Replacements in a nanobody against a Burkholderiales coiled coil protein

Target, a coiled coil domain-containing protein from Burkholderiales, possibly a single domain of it: MTARDTYVENMKLELDKLNDQLAALEAKAAHARQEAHEQYEQELTKLRAHARDALVKFEELTASGEASWHQWVSDMDRMRDAFIQSFHDAKSRL

Starting binder, a nanobody of 119 residues: QVQLVESGGGLVQPGGSLRLSCAASGSSVDIRVMGWYRQAPGEQRESVASMLSSGREIYADSVKGRFTISRDNAKNTVALQMNSLKPEDTAVYYCHALGKDTLRIGSYWGQGTQVTVSS

A model of the two together, with the target as the first chain:
């Protein structure tokens, strides 16, 4: 298993966990009292955008070859970290 | 669950052309990326061409200008037009898809189709 394969698999697992957390928050928002709906939607909109950005970057990483994949690592790490931070921010506001 | 079915491989002379096709089936998966990899005997599998969800096409340097990836408007079908084939292109070609099944990102592979470029 190459270093690229290891990085890609680990990043997939991290993104899967973050998507699990987003789905849980979507479910919580669906059952929230009406006066909280606007705040939930504000936070979910931000989270969905970060999730989309991370997935798009992951697509680029997985399409890369063994010789070129390192150029995507910095951006991929940044997108994953932004997604994580967005959750911490959302939880502090909700 | 995604199933990938490849077709179009075969034997061709140098300078010739082949068109590979791959159909993806699976009702619950959002197919994001479709593309082609190849593996020659004794070599590692290498990326050849990919079509990203944005419509962006990515090619290996060794095939640029000779190979063209396209996606059928009927959906979930990807093709690789291979022109000006060289003996170095001889390999098993695998269809690949990256998709998302609700919460899980998945990588899916076809069984491969042999392309042989030889006199």
């Amino acid at each position: 298993m190459t270093a690229r394969d290891t990085y890609v698999e680990n990043m997939k697992l991290e993104l899967d966990k973050l998507n699990d957390q987003l789905a849980a928050l979507e479910a919580k928002a669906a059952h929230a009292r009406q006066e909280a709906h606007e705040q939930y939607e504000q936070e979910l909109t931000k989270l969905r955008a970060h999730a989309r950005d991370a997935l798009v970057k992951f697509e680029e990483l997985t399409a890369s070859g063994e010789a070129s994949w390192h150029q995507w690592v910095s951006d991929m790490d940044r997108m994953r970290d932004a997604f994580i931070q967005s959750f911490h921010d959302a939880k502090s506001r909700l | 669950q995604v199933q990938l079915v490849e077709s179009g491989g075969g034997l061709v002379q140098p300078g010739g052309s082949l068109r590979l096709s791959c159909a993806a089936s699976g009702s619950s998966v959002d197919i994001r990326v479709m593309g082609w990899y190849r593996q020659a005997p004794g070599e590692q599998r290498e990326s050849v061409a990919s079509m990203l969800s944005s419509g962006r096409e990515i090619y290996a340097d060794s095939v640029k200008g000779r190979f063209t990836i396209s996606r059928d408007n009927a959906k979930n079908t990807v093709a690789l037009q291979m022109n000006s084939l060289k003996p170095e292109d001889t390999a098993v070609y695998y269809c690949h898809a990256l998709g998302k099944d609700t919460l899980r990102i998945g990588s899916y592979w076809g069984q491969g189709t042999q392309v042989t470029v030889s006199s």

The site is mostly helical. One stretch of the target presents K12, L15, D16 and D20, and another presents L55, F58, E59, E60, T62 and A63, so hydrophobic side chains lie among acidic ones. The nanobody meets the second stretch with CDR1, CDR2 and part of its framework, while CDR3 reaches both. Numbering runs sequentially along each chain and follows no antibody scheme.

Nothing here is measured in a lab: every structure and every effect is a computed prediction. Each mutant is built on the reference, the best design so far, and compared with it. The starting nanobody is the first reference.

The first mutant is L98D, in CDR3, where the leucine rests against target F58, E59 and T62. Following L98D, the complex is predicted to be far less stable. No reliable binding arrangement emerges, and the reference is unchanged. Aspartate probably fits badly because it brings a poorly solvated charge against an aromatic ring and close to the like charge of target E59.

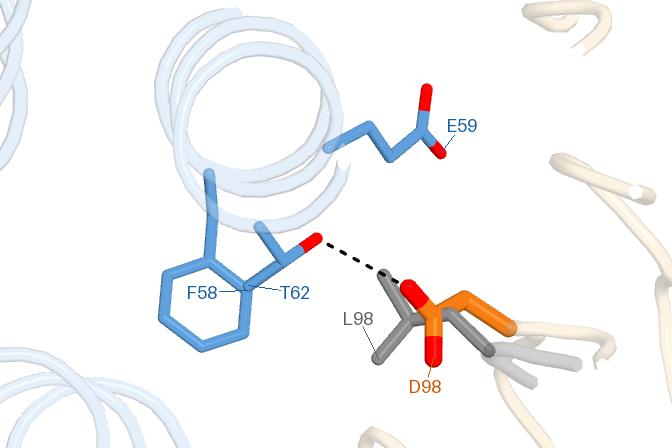
L98D beside target F58, E59 and T62, with the old side chain gray, the new one orange and target residues blue. Throughout, dashed lines are the polar contacts of just the one model drawn; a bond that most other predictions lack is treated as absent in the text.

L52M/I105T changes CDR2 and CDR3. Binder L52 lies against target E60, while I105 packs against target L15, L55 and F58 and hydrogen bonds through its backbone to K12 and D16. Predicted binding is greatly diminished, with no dependable placement of the nanobody, and the mutant is dropped. The smaller, polar threonine would cover the hydrophobic patch less well, though the methionine may share the blame.

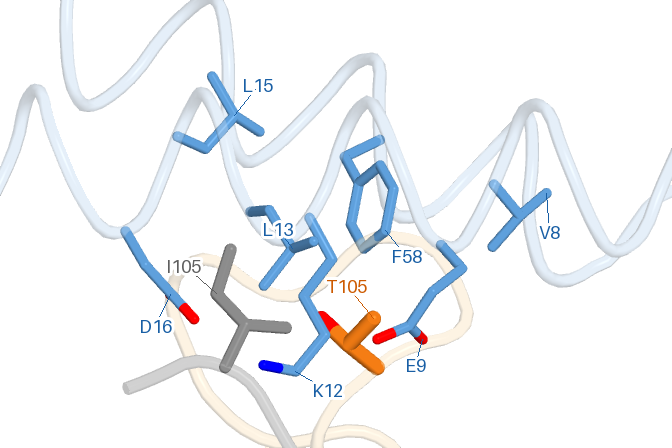
I105T overlaid on the reference pose, near target K12, L15, D16 and F58.

R32K/S53L alters two neighbours of target E59. Binder R32, in CDR1, forms a salt bridge with it and packs against it and target L55. Binder S53, in CDR2, hydrogen bonds to it through both backbone and side chain. Flag on R32K/S53L: possible large loss of predicted affinity. The complex cannot be placed with confidence, so the reference stays. Lysine keeps the charge but lacks the broad guanidinium group, and leucine has no hydroxyl; either could weaken the hold on target E59.

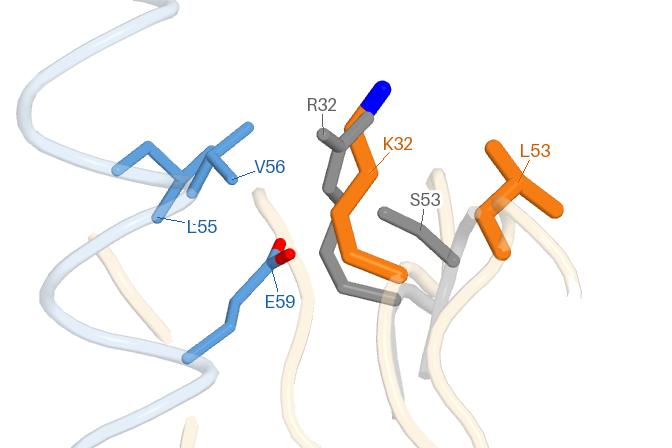
R32K/S53L with target L55, V56 and E59.

R32E/R104H replaces the arginine paired with target E59, along with a CDR3 arginine that packs against target D16 and forms a salt bridge with D20. Following these replacements, the modelled complex is much less stable. It has no trustworthy pose and is set aside. Glutamate would likely repel target E59, and a mostly neutral histidine is a weak partner for D20, but the two effects are not separated.

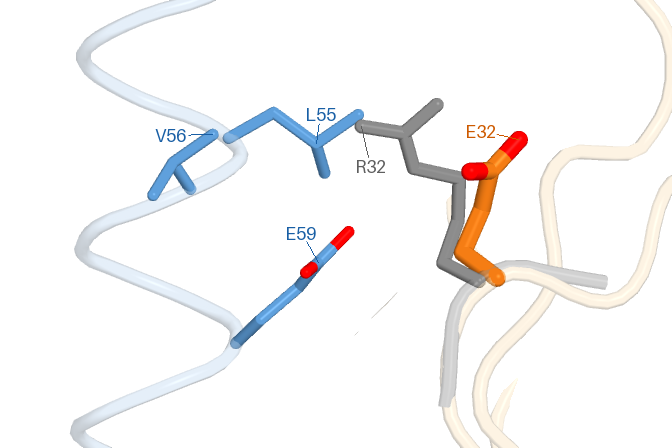
R32E with target L55, V56 and E59.

K100L/G106D lies wholly in CDR3. Binder K100 only grazes target N19 and L55, and G106 has no lasting contact. Predicted binding is enhanced, and this mutant becomes the reference. Binder L100 just brushes target L55, and D106 makes no steady contact, so the contacts do not explain the gain. A change in the loop's preferred shape is possible, but neither replacement can be credited alone.

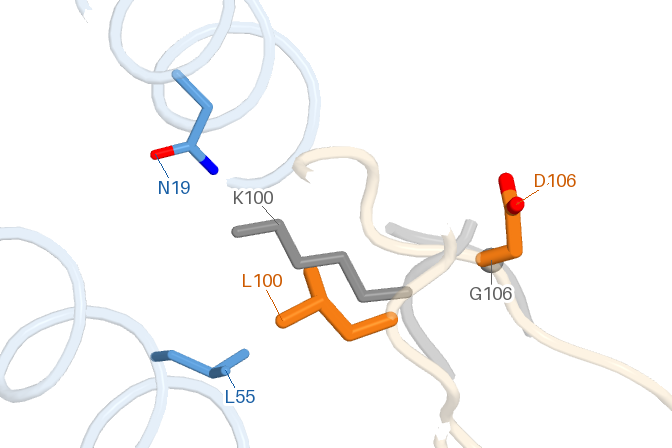
K100L/G106D with target N19 and L55.

V33I adds one carbon to a CDR1 side chain that packs against target E59. Flag on V33I: possible steep fall in predicted affinity. No convincing complex forms in the model, and the valine stays. Since the chemistry hardly changes, the likely cause is size, with too little room here for a longer branched side chain.

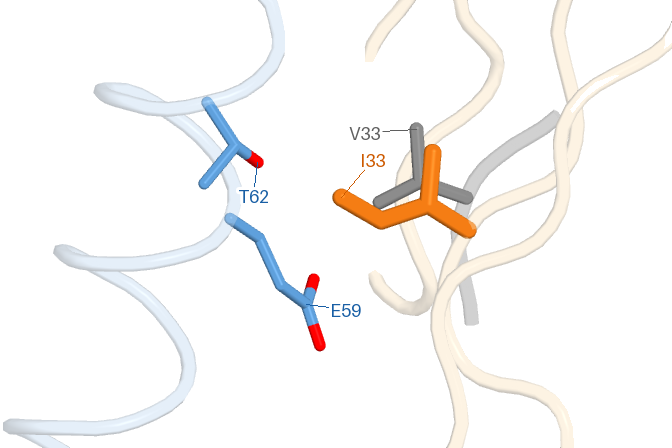
V33I with target E59 and T62.

S50T/R56P changes CDR2, where S50 packs against target A63 and R56 forms a salt bridge with target E60. Following S50T/R56P, the complex is expected to be far less stable. Its arrangement is uncertain, and the reference holds. Proline removes the positive charge and restricts the backbone, which makes it the likelier cause, although the added methyl of threonine may matter too.

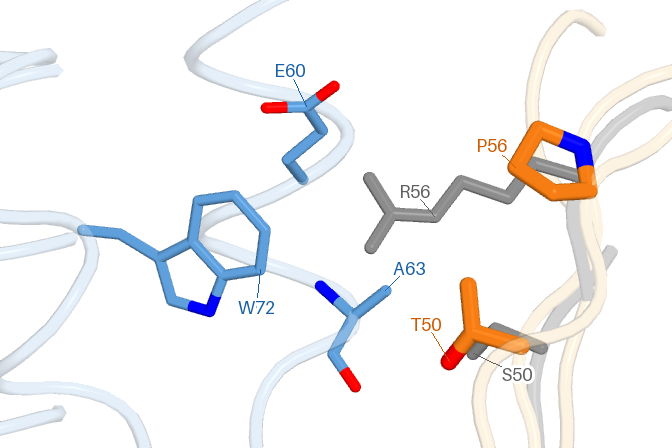
S50T/R56P overlaid on the reference pose, near target E60, A63 and W72.

S107F replaces a CDR3 serine that makes no consistent contact with the target. Computed binding is enhanced, and F107 joins L100 and D106 in the reference. The new ring packs against target K12, F58 and T62, while binder L98 settles toward target T62 and away from E59. Phenylalanine probably covers surface that serine cannot reach, including an aromatic ring and the hydrocarbon part of a lysine.

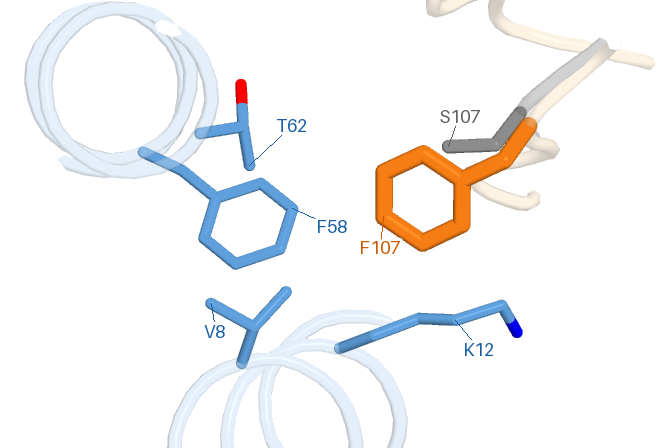
S107F with target V8, K12, F58 and T62.

T102Y/L103P changes adjacent CDR3 residues. Binder T102 has no regular contact, and L103 only skims target D16, N19 and A23. Flag on T102Y/L103P: possible large gain in predicted affinity. Both replacements enter the reference. Binder Y102 packs against target N19 and A23 and hydrogen bonds to E26 and the backbone of A23. Binder P103 packs against target N19 and D20, with a backbone hydrogen bond to N19. Tyrosine extends the interface along the helix, and proline may hold the loop in a shape that presents it, though their shares are not resolved here.

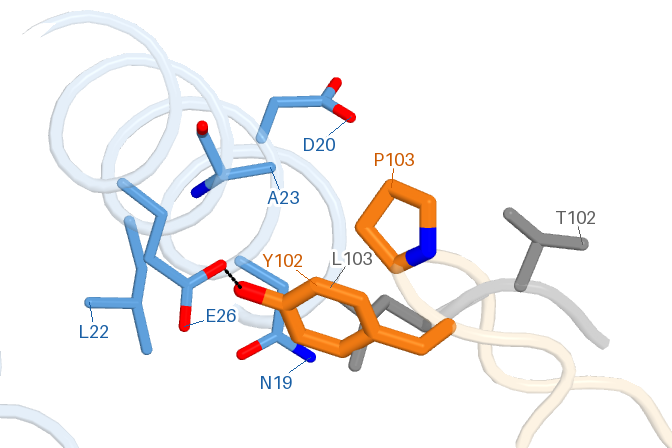
T102Y/L103P with target N19, D20, L22, A23 and E26.

P103E replaces that proline, which lies against target N19 and D20 and hydrogen bonds to N19. Following P103E, the predicted complex is less stable, and the proline is kept. Binder E103 packs against target N19 and A23 but lacks the backbone hydrogen bond. Its neighbour Y102 loses its packing on both residues and its bond to the A23 backbone. This suggests that proline helps position the tyrosine; a negative charge near target D20 may add to the cost.

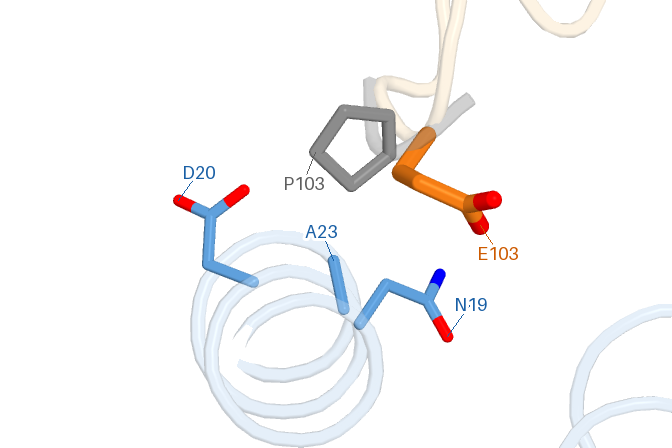
P103E with target N19, D20 and A23.

S53L/L98S replaces the binder serine that hydrogen bonds to target E59 and the leucine that packs against target F58 and T62. Modelled binding is diminished, and the reference is retained. Neither new residue keeps steady contact. Binder L52 also leaves target E60, and Y102 trades its bond to target E26 for one to the backbone of N19. Lost hydrogen bonding and lost hydrophobic bulk could each account for the decline.

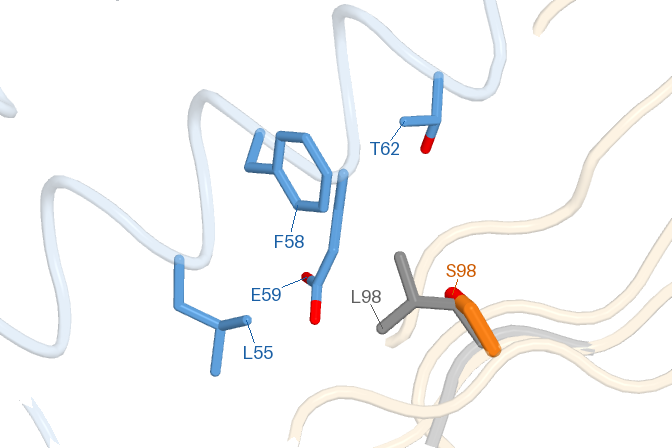
L98S with target L55, F58, E59 and T62.

L100D/R104G replaces a leucine in light contact with target N19 and L55, and the arginine that lies on target D16 and pairs with D20. Flag on L100D/R104G: possible loss of predicted affinity. The mutant is not kept. Binder D100 packs against target L55 and framework Q44 reaches target T2, but G104 scarcely meets D16, the salt bridge is gone, and P103 loses its bond to target N19. Glycine may loosen the loop, and aspartate is an awkward neighbour for a leucine.

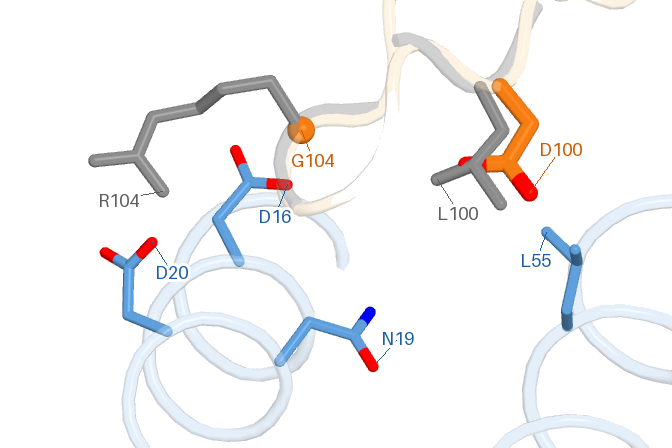
L100D/R104G with target D16, N19, D20 and L55.

P103R/I105D replaces the proline on target N19 and D20, and the isoleucine that packs against target K12, L15, L55 and F58 and bonds through its backbone to K12 and D16. Following P103R/I105D, the computed complex is much less stable. No credible pose is found, and the reference stays. A carboxylate in the hydrophobic patch is probably costly, and removing the proline may compound that. Both mutants that make binder position 105 polar fare badly, though each carries a second replacement.

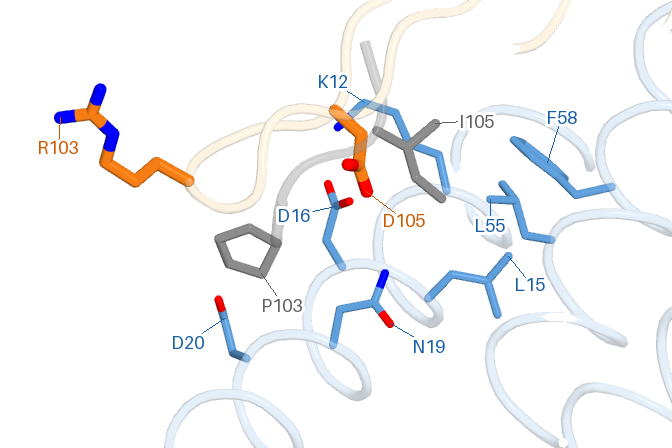
P103R/I105D overlaid on the reference pose, near target K12, L15, D16, N19, D20, L55 and F58.

R56K/Y102R replaces the binder arginine paired with target E60, and the tyrosine that contacts target N19, A23 and E26. Predicted binding is diminished, so neither is carried forward. Binder K56 keeps the salt bridge and R102 makes a new one with target E26, but the tyrosine's packing disappears, as does the bond from P103 to target N19. A charge pair seems not to make up for the ring, although the lysine is not tested alone.

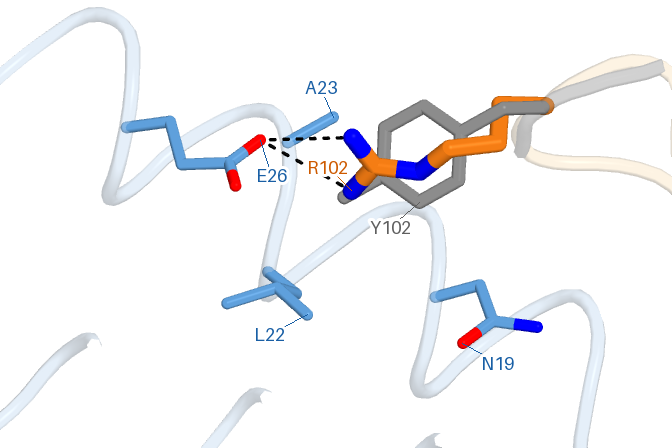
Y102R with target N19, L22, A23 and E26.

R104K keeps the charge of the binder residue that packs against target D16 and pairs with D20. Flag on R104K: possibly no effect on predicted affinity. The reference keeps arginine. Binder K104 loses both contacts and sits near the like charge of target K12. The contacts do not explain the even result, which suggests that this salt bridge is dispensable.

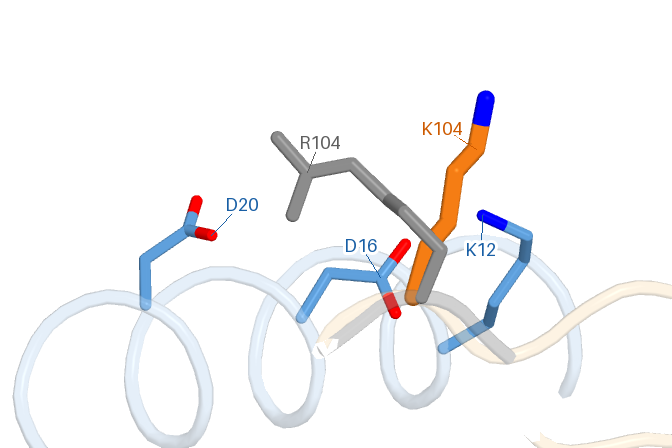
R104K with target K12, D16 and D20.

R32L/Y102R replaces the arginine on target L55 and E59, together with the tyrosine on target N19, A23 and E26. Following R32L/Y102R, the complex is predicted to be far less stable. The nanobody has no assured position, and the reference stands. Y102R still allows a defined complex when paired with R56K, so suspicion falls on binder L32, which cannot form a salt bridge with target E59.

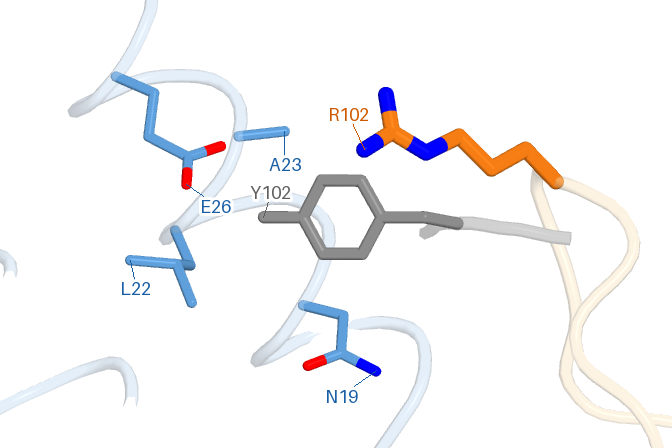
Y102R overlaid on the reference pose, near target N19, L22, A23 and E26.

S50T/P103H replaces a serine now only lightly touching target A63, and the proline on target N19 and D20. Expected binding is diminished, and the mutant is discarded. Binder T50 packs against target A63, while H103 packs against target N19, D20 and A23 and hydrogen bonds to D20. Binder L98 and L100 gain packing on target E59 and L55, respectively. However, binder S53 loses its backbone bond to E59, and Y102 loses its packing on N19 and its bond to A23. The new contacts apparently fail to offset those lost.

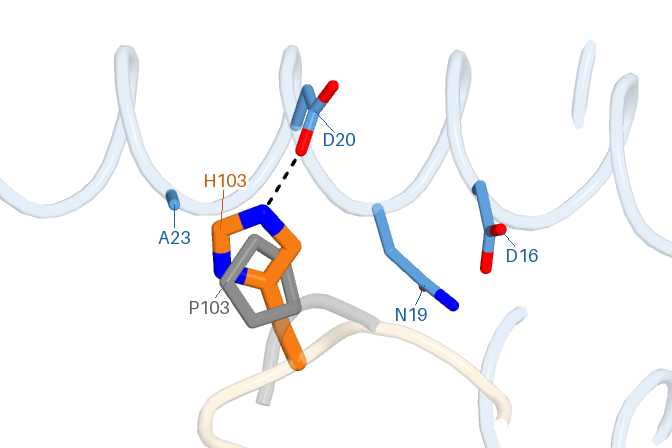
P103H with target D16, N19, D20 and A23.

P103H alone replaces the same proline, with its packing on target N19 and D20 and its backbone bond to N19. Flag on P103H: possible loss of predicted affinity. The reference is unchanged. Binder H103 packs against target N19 and A23, while Y102 loses its packing on both and its bond to A23. Histidine is thus enough for a decline without S50T. The pattern matches P103E, pointing to the loss of proline more than to the incoming charge.

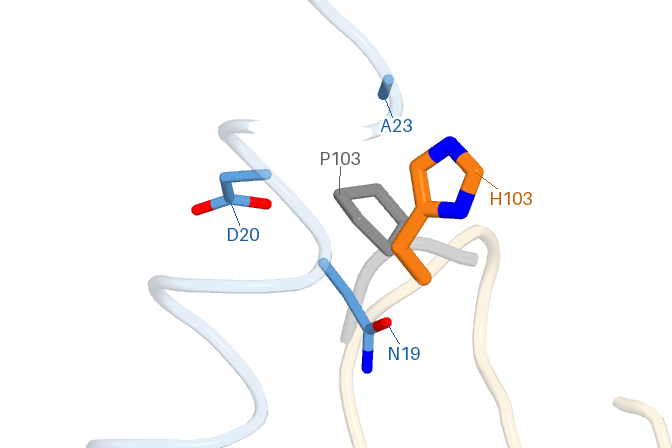
P103H with target N19, D20 and A23.

The best design overall carries K100L/T102Y/L103P/G106D/S107F, all in CDR3. Its modelled interface is confident, and it is predicted to bind far better than the starting nanobody.

Final binder: QVQLVESGGGLVQPGGSLRLSCAASGSSVDIRVMGWYRQAPGEQRESVASMLSSGREIYADSVKGRFTISRDNAKNTVALQMNSLKPEDTAVYYCHALGLDYPRIDFYWGQGTQVTVSS

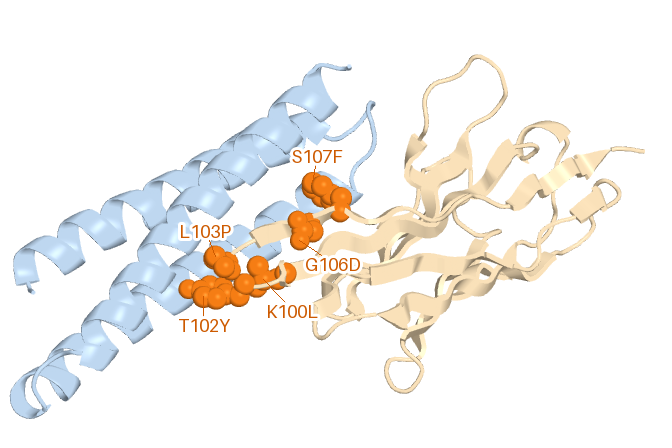
The final complex, with the target pale blue, the binder pale orange and side chains that differ from the start as orange spheres.

Against this target, the predictions favor hydrophobic cover for L15, L55 and F58 and the nearby V8, K12 and T62, supplied by binder L98, I105 and F107. Around target E59 and E60, they favor keeping arginine at binder 32, a small valine at 33, a hydrogen-bonding serine at 53 and a positive residue at 56, although only the valine is tested alone. Framework Y37 and S47 add hydrogen bonds to the backbone of target T62 and A63. Along target N19, A23 and E26, they favor a tyrosine at binder 102, supported by proline at 103. Binder 104 accepts arginine or lysine, and the L100/D106 pair helps for reasons that remain unclear.

The predictions argue against acidic or small polar residues at binder 98 and 105, extra bulk at 33, and giving up R32, which is never replaced without a large decline, albeit always alongside another change. They also disfavor trading Y102 or P103 for a new salt bridge or hydrogen bond at the expense of the loop's existing packing.